# Antibody Fv mutations against a Rieske domain-containing protein

The target was a Rieske domain-containing protein from Alcanivoracaceae.

Target sequence: MFHRIIRTLELYDGLRLPVRVAGVELLLVHDDGRTWLIQRRCPHGDFPLERATVHRGVLRCPGHGLEFSLDSGRCPGQSYQLRRYHIDYEGPWLGVWVADGD

Starting Fv, numbered sequentially along each chain: VH: EVQLVESGAEVKKPGSSVKVSCKASGYTFTDHEIHWVRQAPGQGLEWMGGIDPGDGRTYYAQKFQGRVTITADESTSTAYMELSSLRSEDTAVYYCARDDEVIIVAMGVWGQGTTVTVSS VL: QSALTQPASVSGSLGQSVTISCTGTSSDVERYLGVSWYQQHPGKAPNLMIYERLFISGVSNRFSGSKSGNTASLTISGLQAEDEADYYCSSTLIDMTIVFGGGTKLTVL

Here is the predicted structure of the unmutated complex.
Amino acid sequence: MFHRIIRTLELYDGLRLPVRVAGVELLLVHDDGRTWLIQRRCPHGDFPLERATVHRGVLRCPGHGLEFSLDSGRCPGQSYQLRRYHIDYEGPWLGVWVADGD
Amino acid sequence: EVQLVESGAEVKKPGSSVKVSCKASGYTFTDHEIHWVRQAPGQGLEWMGGIDPGDGRTYYAQKFQGRVTITADESTSTAYMELSSLRSEDTAVYYCARDDEVIIVAMGVWGQGTTVTVSS
Amino acid sequence: QSALTQPASVSGSLGQSVTISCTGTSSDVERYLGVSWYQQHPGKAPNLMIYERLFISGVSNRFSGSKSGNTASLTISGLQAEDEADYYCSSTLIDMTIVFGGGTKLTVL
């Protein structure tokens, strides 16, 4: 089942859209022409990531300043991993395919 | 269709408690947060707190901490807000609200409101 | 302490545009996550109109949102009589608590 999040034409640089998909809180991040779908809260301290800065694919959590690669989810020098989700497109919509029955 | 239906109006004496219910229908109850917002006559909106029915996490405005208890019953798809030690300034309309279908920080669905009157 | 400041009232003539401001304190910029706008007619529950710049399904595109620095704005173009209502901004703070602005009464002349 395709869960629609936002129309692609509504994306803008700096967008931080907290969404719920299949019971999971996620954050849609659009910046510098790129789009990511990640967990909403920092894996370190459960800090909301809506205000996180993004520069050259690196997300900096505003809580304790930990930095995560949006491309790998890694936090250098730490065991924390930023969970990322695949983005899909259907017509004018950006969204996520979710297995039926979940 | 998604609906939130609140319990009926209440008249209470100072020092007592009130418990307002919010029956949800038309969606999976545990997928969305429920928030409580009140409005005193002629005044603005005031957020009281909220609950994530999926894990039972609650959030309270500091002004109401210690006086408000928010709960949810998954088996009946009903959220509750209980306000204790009532005073005349607690006279207000009490709304429950659910987050939007997509934007979880926005309140997209609202109950009809429950009038609570506190008078001696 | 966090607060969202709105003008108490604004007015505009039929067919014109009006803008309602919602300003956080400078110390709270890092603490606000995003701004929602609600319309409330007398005796009715509030109705979500806008989140940030995003249009809400079922809401007229005459309502638009913008943000500059510490101030969010709601602009209503092509004012109609039914736009006369109270308007509230709201935001979620970083500790996941929610605040409302004091509200703005819009009068359509």
């Amino acid at each position: 089942m395709f869960h629609r999040i936002i129309r692609t034409l509504e994306l803008y640089d700096g967008l931080r859209l907290p969404v719920r998909v299949a019971g999971v809180e996620l954050l849609l991040v659009h910046d510098d022409g790129r789009t990511w779908l990640i967990q909403r809260r920092c894996p370190h301290g459960d800090f909301p990531l809506e205000r996180a800065t993004v520069h050259r694919g690196v997300l900096r959590c505003p809580g304790h300043g930990l930095e995560f690669s949006l491309d790998s989810g890694r936090c250098p020098g730490q065991s924390y991993q930023l969970r990322r989700y695949h983005i899909d497109y259907e017509g004018p919509w950006l969204g996520v395919w979710v297995a039926d029955g979940d | 269709e998604v609906q939130l239906v609140e319990s009926g109006a209440e008249v209470k004496k100072p020092g007592s408690s009130v418990k307002v219910s919010c029956k949800a229908s038309g969606y999976t109850f545990t997928d969305h947060e429920i928030h409580w917002v009140r409005q005193a006559p002629g005044q603005g909106l005031e957020w009281m707190g909220g609950i994530d029915p999926g894990d039972g996490r609650t959030y309270y405005a500091q002004k109401f901490q210690g006086r408000v208890t928010i709960t949810a019953d998954e088996s009946t798809s009903t959220a509750y807000m209980e306000l204790s030690s009532l005073r005349s300034e607690d006279t207000a309309v009490y709304y429950c609200a659910r987050d939007d279908e997509v934007i979880i920080v926005a309140m997209g669905v609202w109950g009809q409101g429950t009038t609570v009157t506190v008078s001696s | 302490q966090s607060a969202l400041t709105q003008p108490a009232s604004v007015s505009g003539s039929l067919g014109q545009s009006v803008t309602i401001s919602c300003t956080g304190t400078s110390s709270d910029v890092e603490r606000y996550l995003g701004v929602s706008w609600y319309q409330q007619h007398p005796g009715k529950a509030p109705n979500l109109m806008i989140y940030e710049r995003l249009f809400i399904s079922g809401v007229s595109n005459r309502f638009s949102g913008s943000k500059s620095g510490n101030t969010a704005s709601l602009t209503i173009s092509g004012l109609q009589a039914e736009d006369e209502a109270d308007y509230y901004c709201s935001s979620t703070l970083i500790d996941m608590t929610i605040v409302f602005g004091g509200g703005t009464k819009l009068t359509v002349l």

All structures and binding outcomes here were predicted by computation, not measured.

## Candidate 1: heavy E33N

Heavy E33N, in CDR-H1, was predicted to impair binding. Heavy Glu33 had sat near the like-charged target Glu25, so a neutral amide might have eased repulsion. However, the mutant could not be placed reliably on the target, leaving the loss unexplained. The starting design remained the incumbent.

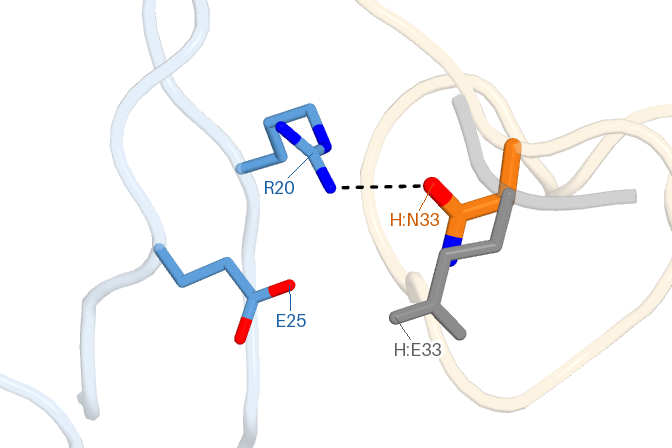
Heavy E33N is shown with the old side chain gray, the new one orange, and target Arg20 and Glu25 blue. Only one of the repeated predictions is pictured each time, with dashes for its possible hydrogen bonds; the text follows the consensus of the predictions, so the two can differ.

## Candidate 2: heavy I104F

With heavy I104F in CDR-H3, predicted binding was weaker, and the mutation was dropped. Heavy Ile104 had shared a backbone hydrogen bond with target Pro18 and nestled against target Pro18, Val19, Arg20, Glu25 and Arg40. A rigid aromatic ring may have been too bulky there, although the mutant's modelled position was too uncertain to confirm that.

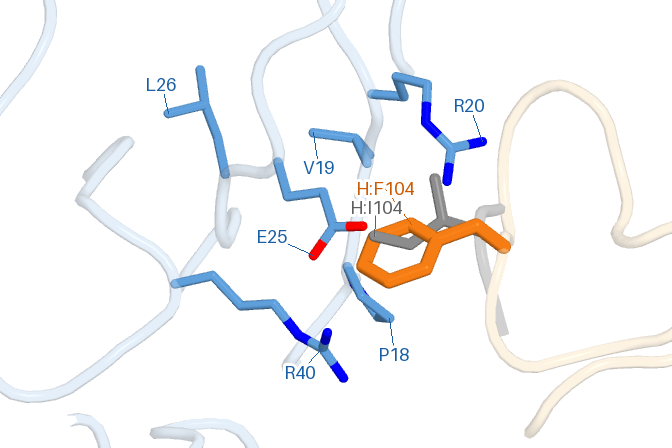
Heavy I104F is shown among target Pro18, Val19, Arg20, Glu25 and Arg40.

## Candidate 3: light F55R/M96D

Light F55R/M96D made a far better predicted binder and became the incumbent. In CDR-L3, light Met96 had rested against target Arg41 and Pro48, whereas the aspartate formed a salt bridge with that arginine. In CDR-L2, light Phe55 had only grazed target Glu10, and its replacement found no lasting partner.

Putting a carboxylate beside a positive target residue was the more plausible source of the gain, but neither mutation was tested alone.

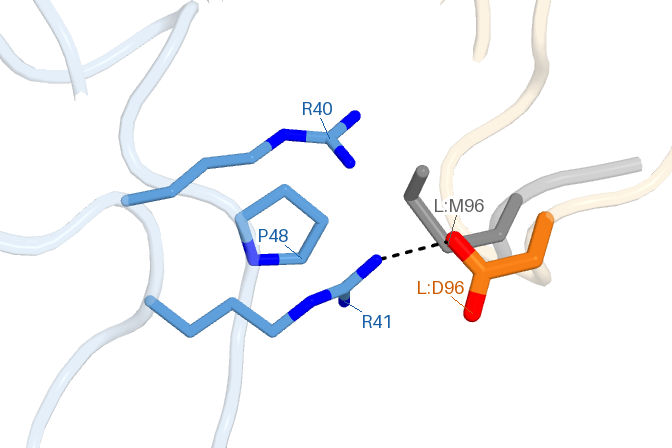
Light M96D is shown beside target Arg40, Arg41 and Pro48.

## Candidate 4: heavy V105R

Heavy V105R, in CDR-H3, brought a predicted gain and was carried forward. The valine had leaned on target Pro18. The longer arginine reached target Glu25 to form a salt bridge, while also approaching the positive target Arg40 and Arg41.

Elsewhere, light Asp96 gained a salt bridge with target Arg40, while target Arg51 lost its backbone hydrogen bond with light Tyr32 and its packing with light Leu33. The new charge pairs may have outweighed both those losses and the repulsion.

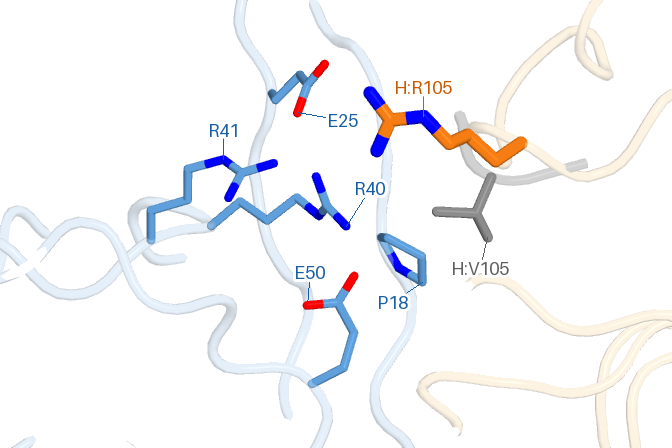
Heavy V105R is shown with target Pro18, Glu25, Arg40 and Arg41.

## Candidate 5: light L54I

Light L54I, in CDR-L2, left predicted binding about the same and was not kept. The leucine had touched target Ile6, Tyr12 and Leu17, and its isomer gave up only the tyrosine. Light Tyr32 and Leu33 recovered their contacts with target Arg51, while heavy Arg105 lost its bridge to target Glu25. These shifts may have cancelled out, or each may have mattered little.

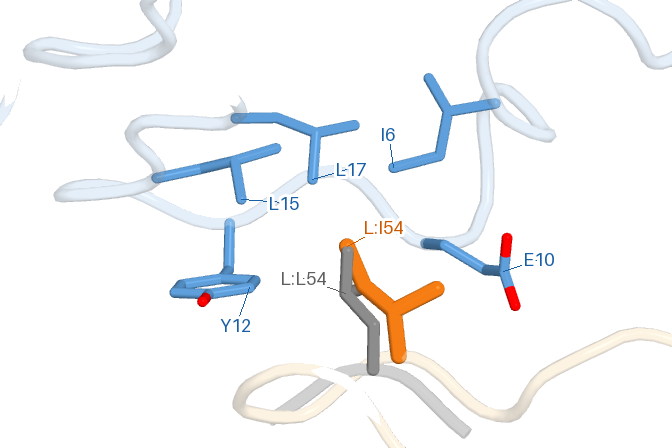
Light L54I is shown near target Ile6, Tyr12 and Leu17.

## Candidate 6: heavy V102I/light L33I

The candidate carrying heavy V102I/light L33I was predicted to bind worse, so the incumbent stood. In CDR-H3, heavy Ile102 retained the valine's packing with target Ile5 and Val19 and its backbone hydrogen bond with target Arg20. In CDR-L1, light Ile33 lay against target Pro48 and Glu50, as the leucine had.

Target Arg51 even gained a backbone hydrogen bond with light Glu30 and was no longer close to the like-charged light Lys67. The contacts did not explain the loss, and neither mutation could be blamed individually.

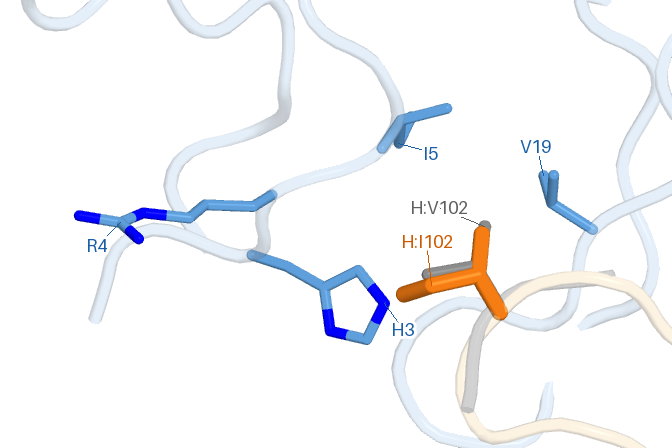
Heavy V102I is shown with target His3, Arg4, Ile5 and Val19.

## Candidate 7: light E30K

Reversing a CDR-L1 charge with light E30K made no real difference to predicted binding. Both side chains only brushed target Arg51, and the glutamate had also skimmed target Pro62. Elsewhere, heavy Arg105 came near the positive target Arg20. Light position 30 was probably too peripheral for its charge to matter, and the glutamate stayed.

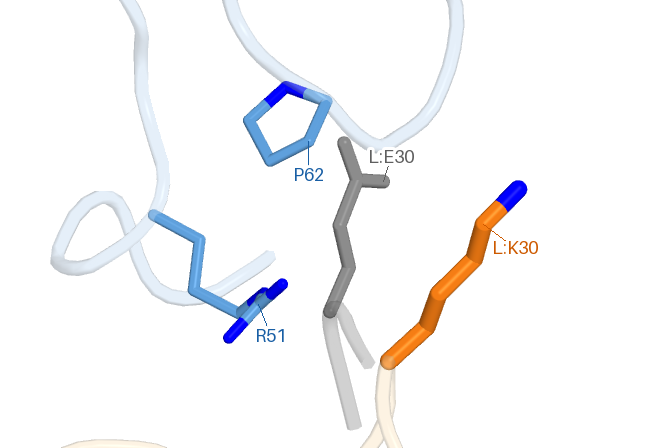
Light E30K is shown near target Arg51 and Pro62.

## Candidate 8: heavy D99E

Predicted binding was stronger with heavy D99E, in CDR-H3, and this candidate became the incumbent. In the previous incumbent, heavy Asp99 had scarcely reached target Arg20. Glutamate, one methylene longer, lay against that arginine and formed a salt bridge, suggesting that the charge had suited the site but needed more reach.

Heavy Glu33 also gained packing with target Arg20, while heavy Asp31 lost its backbone hydrogen bond to it. Heavy Arg105 lost both its bridge to target Glu25 and its unfavorable proximity to target Arg40.

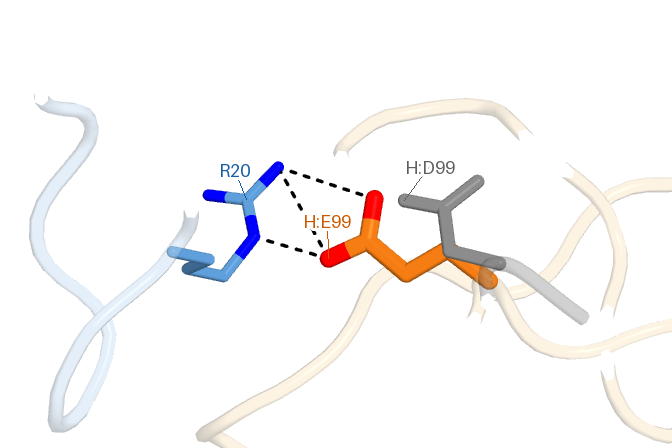
Heavy D99E is shown beside target Arg20.

## Candidate 9: heavy D31H

Heavy D31H, in CDR-H1, was predicted to bind about as well as the incumbent and was set aside. The aspartate had made glancing contact with target Arg20, Ala22 and Gly23, while histidine settled against the alanine and glycine. These small loop residues presumably offered the ring too little surface to help.

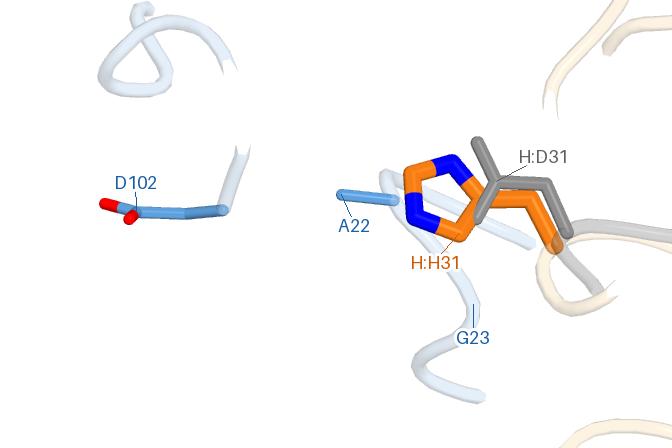
Heavy D31H is shown with target Ala22, Gly23 and Asp102.

## Candidate 10: light R53E

Light R53E, in CDR-L2, gave neither a predicted gain nor a loss, and the arginine stayed. Both residues lay against target Tyr12, and light Leu54 added a contact with target Leu15. Tolerance of the opposite charge suggested that the tyrosine contact relied on the side chain's carbon stem more than its tip.

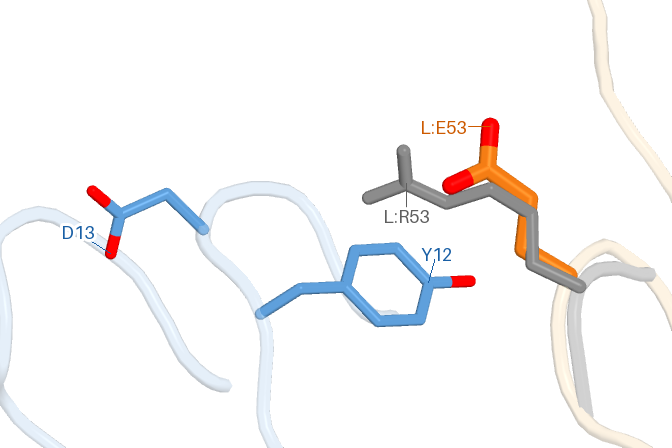
Light R53E is shown beside target Tyr12 and Asp13.

## Candidate 11: light T92S

Predicted binding held steady with light T92S, in CDR-L3, which was not carried forward. The threonine's faint contact with target Arg40 disappeared with serine. Heavy Arg105 moved near target Arg40 and Arg41, and light Tyr32 regained its backbone hydrogen bond with target Arg51. The threonine's methyl group apparently contributed little.

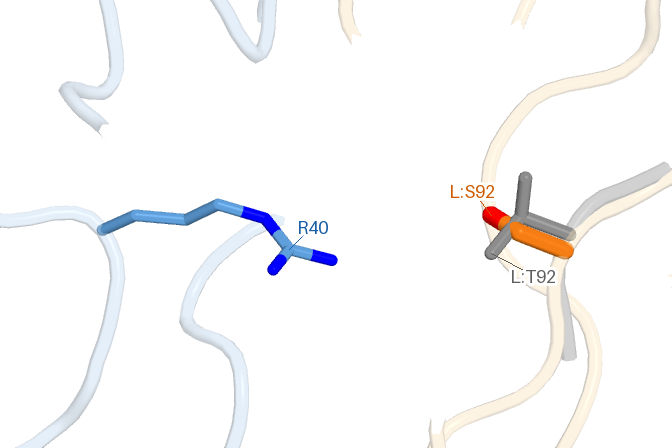
Light T92S is shown near target Arg40.

## Candidate 12: light R53M

Light R53M produced a comparable predicted binder, leaving the incumbent in place. Methionine covered target Tyr12 as arginine had. With positive, negative and neutral residues faring alike, a long, flexible side chain seemed sufficient here.

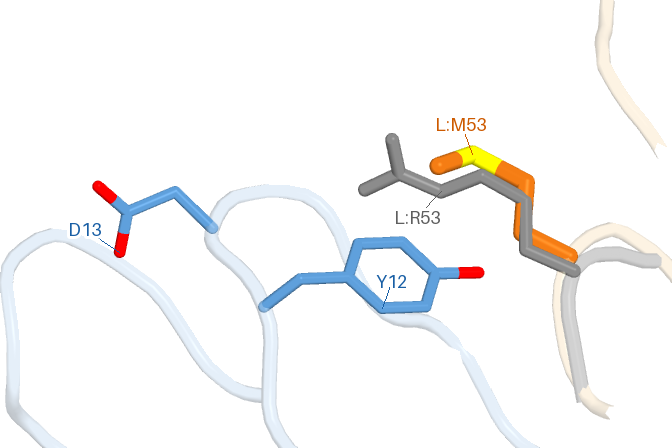
Light R53M is shown with target Tyr12 and Asp13.

## Candidate 13: light L54I

Light L54I, now on the incumbent carrying heavy Glu99, again left predicted binding essentially unchanged and was not adopted. Leucine and isoleucine both contacted target Ile6 and Leu17, so this hydrophobic patch appeared indifferent to where the side chain branched.

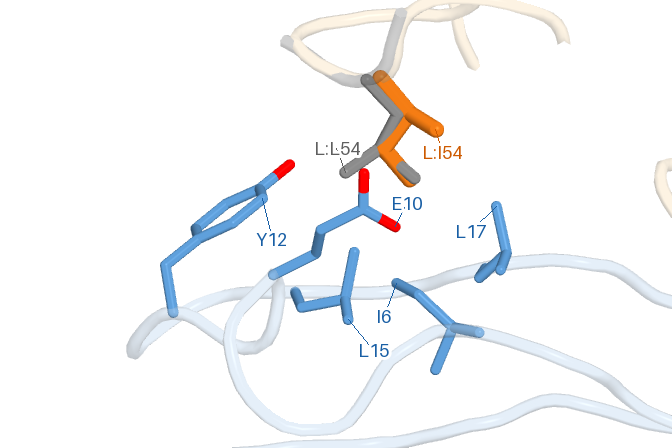
Light L54I is shown with target Ile6, Leu15 and Leu17.

## Candidate 14: light R53N/D96P

Light R53N/D96P yielded a poorer predicted binder and was discarded. Light Asn53 preserved the contact with target Tyr12, but light Pro96 lost the salt bridge to target Arg41 and made no stable contact instead. Heavy Arg105 regained its bridge to target Glu25 while nearing target Arg20 and Arg40.

Since light position 53 had tolerated other residues, D96P was the likelier cause, though it was not isolated. Proline removed a charge and may also have strained CDR-L3.

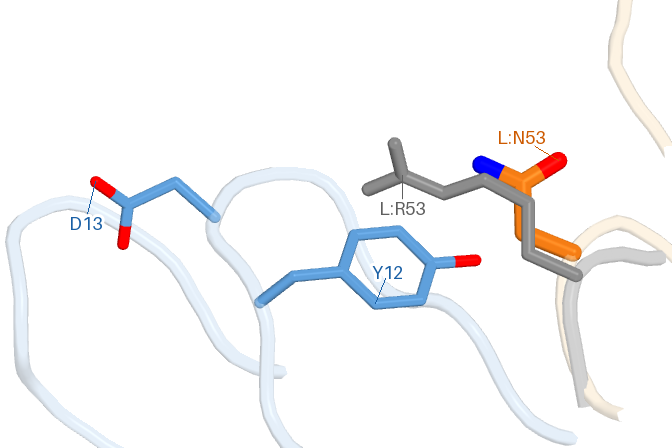
Light R53N is shown near target Tyr12 and Asp13.

## Candidate 15: light T92W

Light T92W led to a predicted loss and was rejected. Tryptophan pressed against target Arg40, which threonine had hardly touched. Heavy Arg105 approached target Arg40 and Arg41, and light Tyr32 recovered its hydrogen bond with target Arg51. The same shifts had accompanied serine without a penalty, so crowding by the large indole ring was the more plausible explanation.

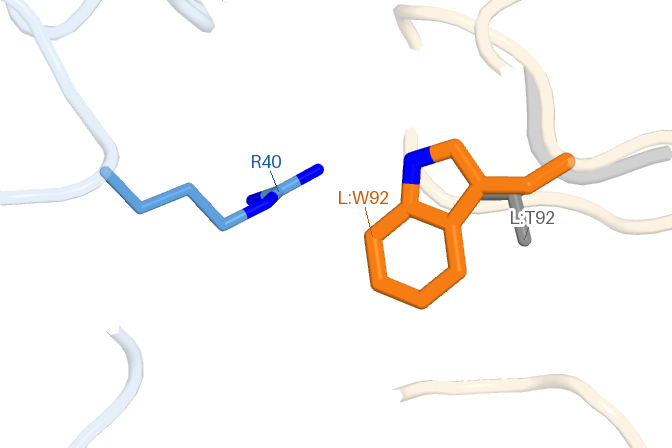
Light T92W is shown beside target Arg40.

## The final design and what the predictions favored

Candidate 8, carrying heavy D99E/V105R and light F55R/M96D, ranked best overall and was a far better predicted binder than the starting Fv.

Final sequence: VH: EVQLVESGAEVKKPGSSVKVSCKASGYTFTDHEIHWVRQAPGQGLEWMGGIDPGDGRTYYAQKFQGRVTITADESTSTAYMELSSLRSEDTAVYYCAREDEVIIRAMGVWGQGTTVTVSS VL: QSALTQPASVSGSLGQSVTISCTGTSSDVERYLGVSWYQQHPGKAPNLMIYERLRISGVSNRFSGSKSGNTASLTISGLQAEDEADYYCSSTLIDDTIVFGGGTKLTVL

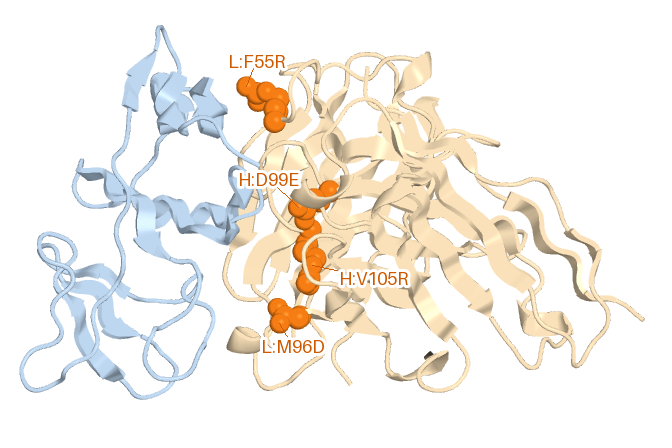
The final complex is shown with the target pale blue, the binder pale orange and the side chains that differ from the start as orange spheres.

The predictions favored acidic side chains within reach of the target's arginines. In the confidently modelled final interface, heavy Glu33, Asp52 and Glu99 formed salt bridges with target Arg20, and light Asp96 paired with target Arg41. Heavy Arg57 supplied the opposite charge for target Glu25. Arginine was also preferred over valine at heavy 105, although its own salt bridge came and went.

Aliphatic residues carried much of the packing. Heavy Val102, Ile103 and Ile104 lay along the target strand from Leu17 to Arg20, secured by backbone hydrogen bonds. Light Leu33 and Ile94 covered the loop around target Pro48, and either leucine or isoleucine at light 54 suited target Ile6 and Leu17. Heavy 31 and light 30 and 53 tolerated changes of charge.

The predictions argued against large aromatics at heavy 104 or light 92, asparagine at heavy 33, and the combinations heavy V102I/light L33I and light R53N/D96P. They favored keeping the compact hydrophobic contacts intact and flanking them with carboxylates aimed at target Arg20 and Arg41.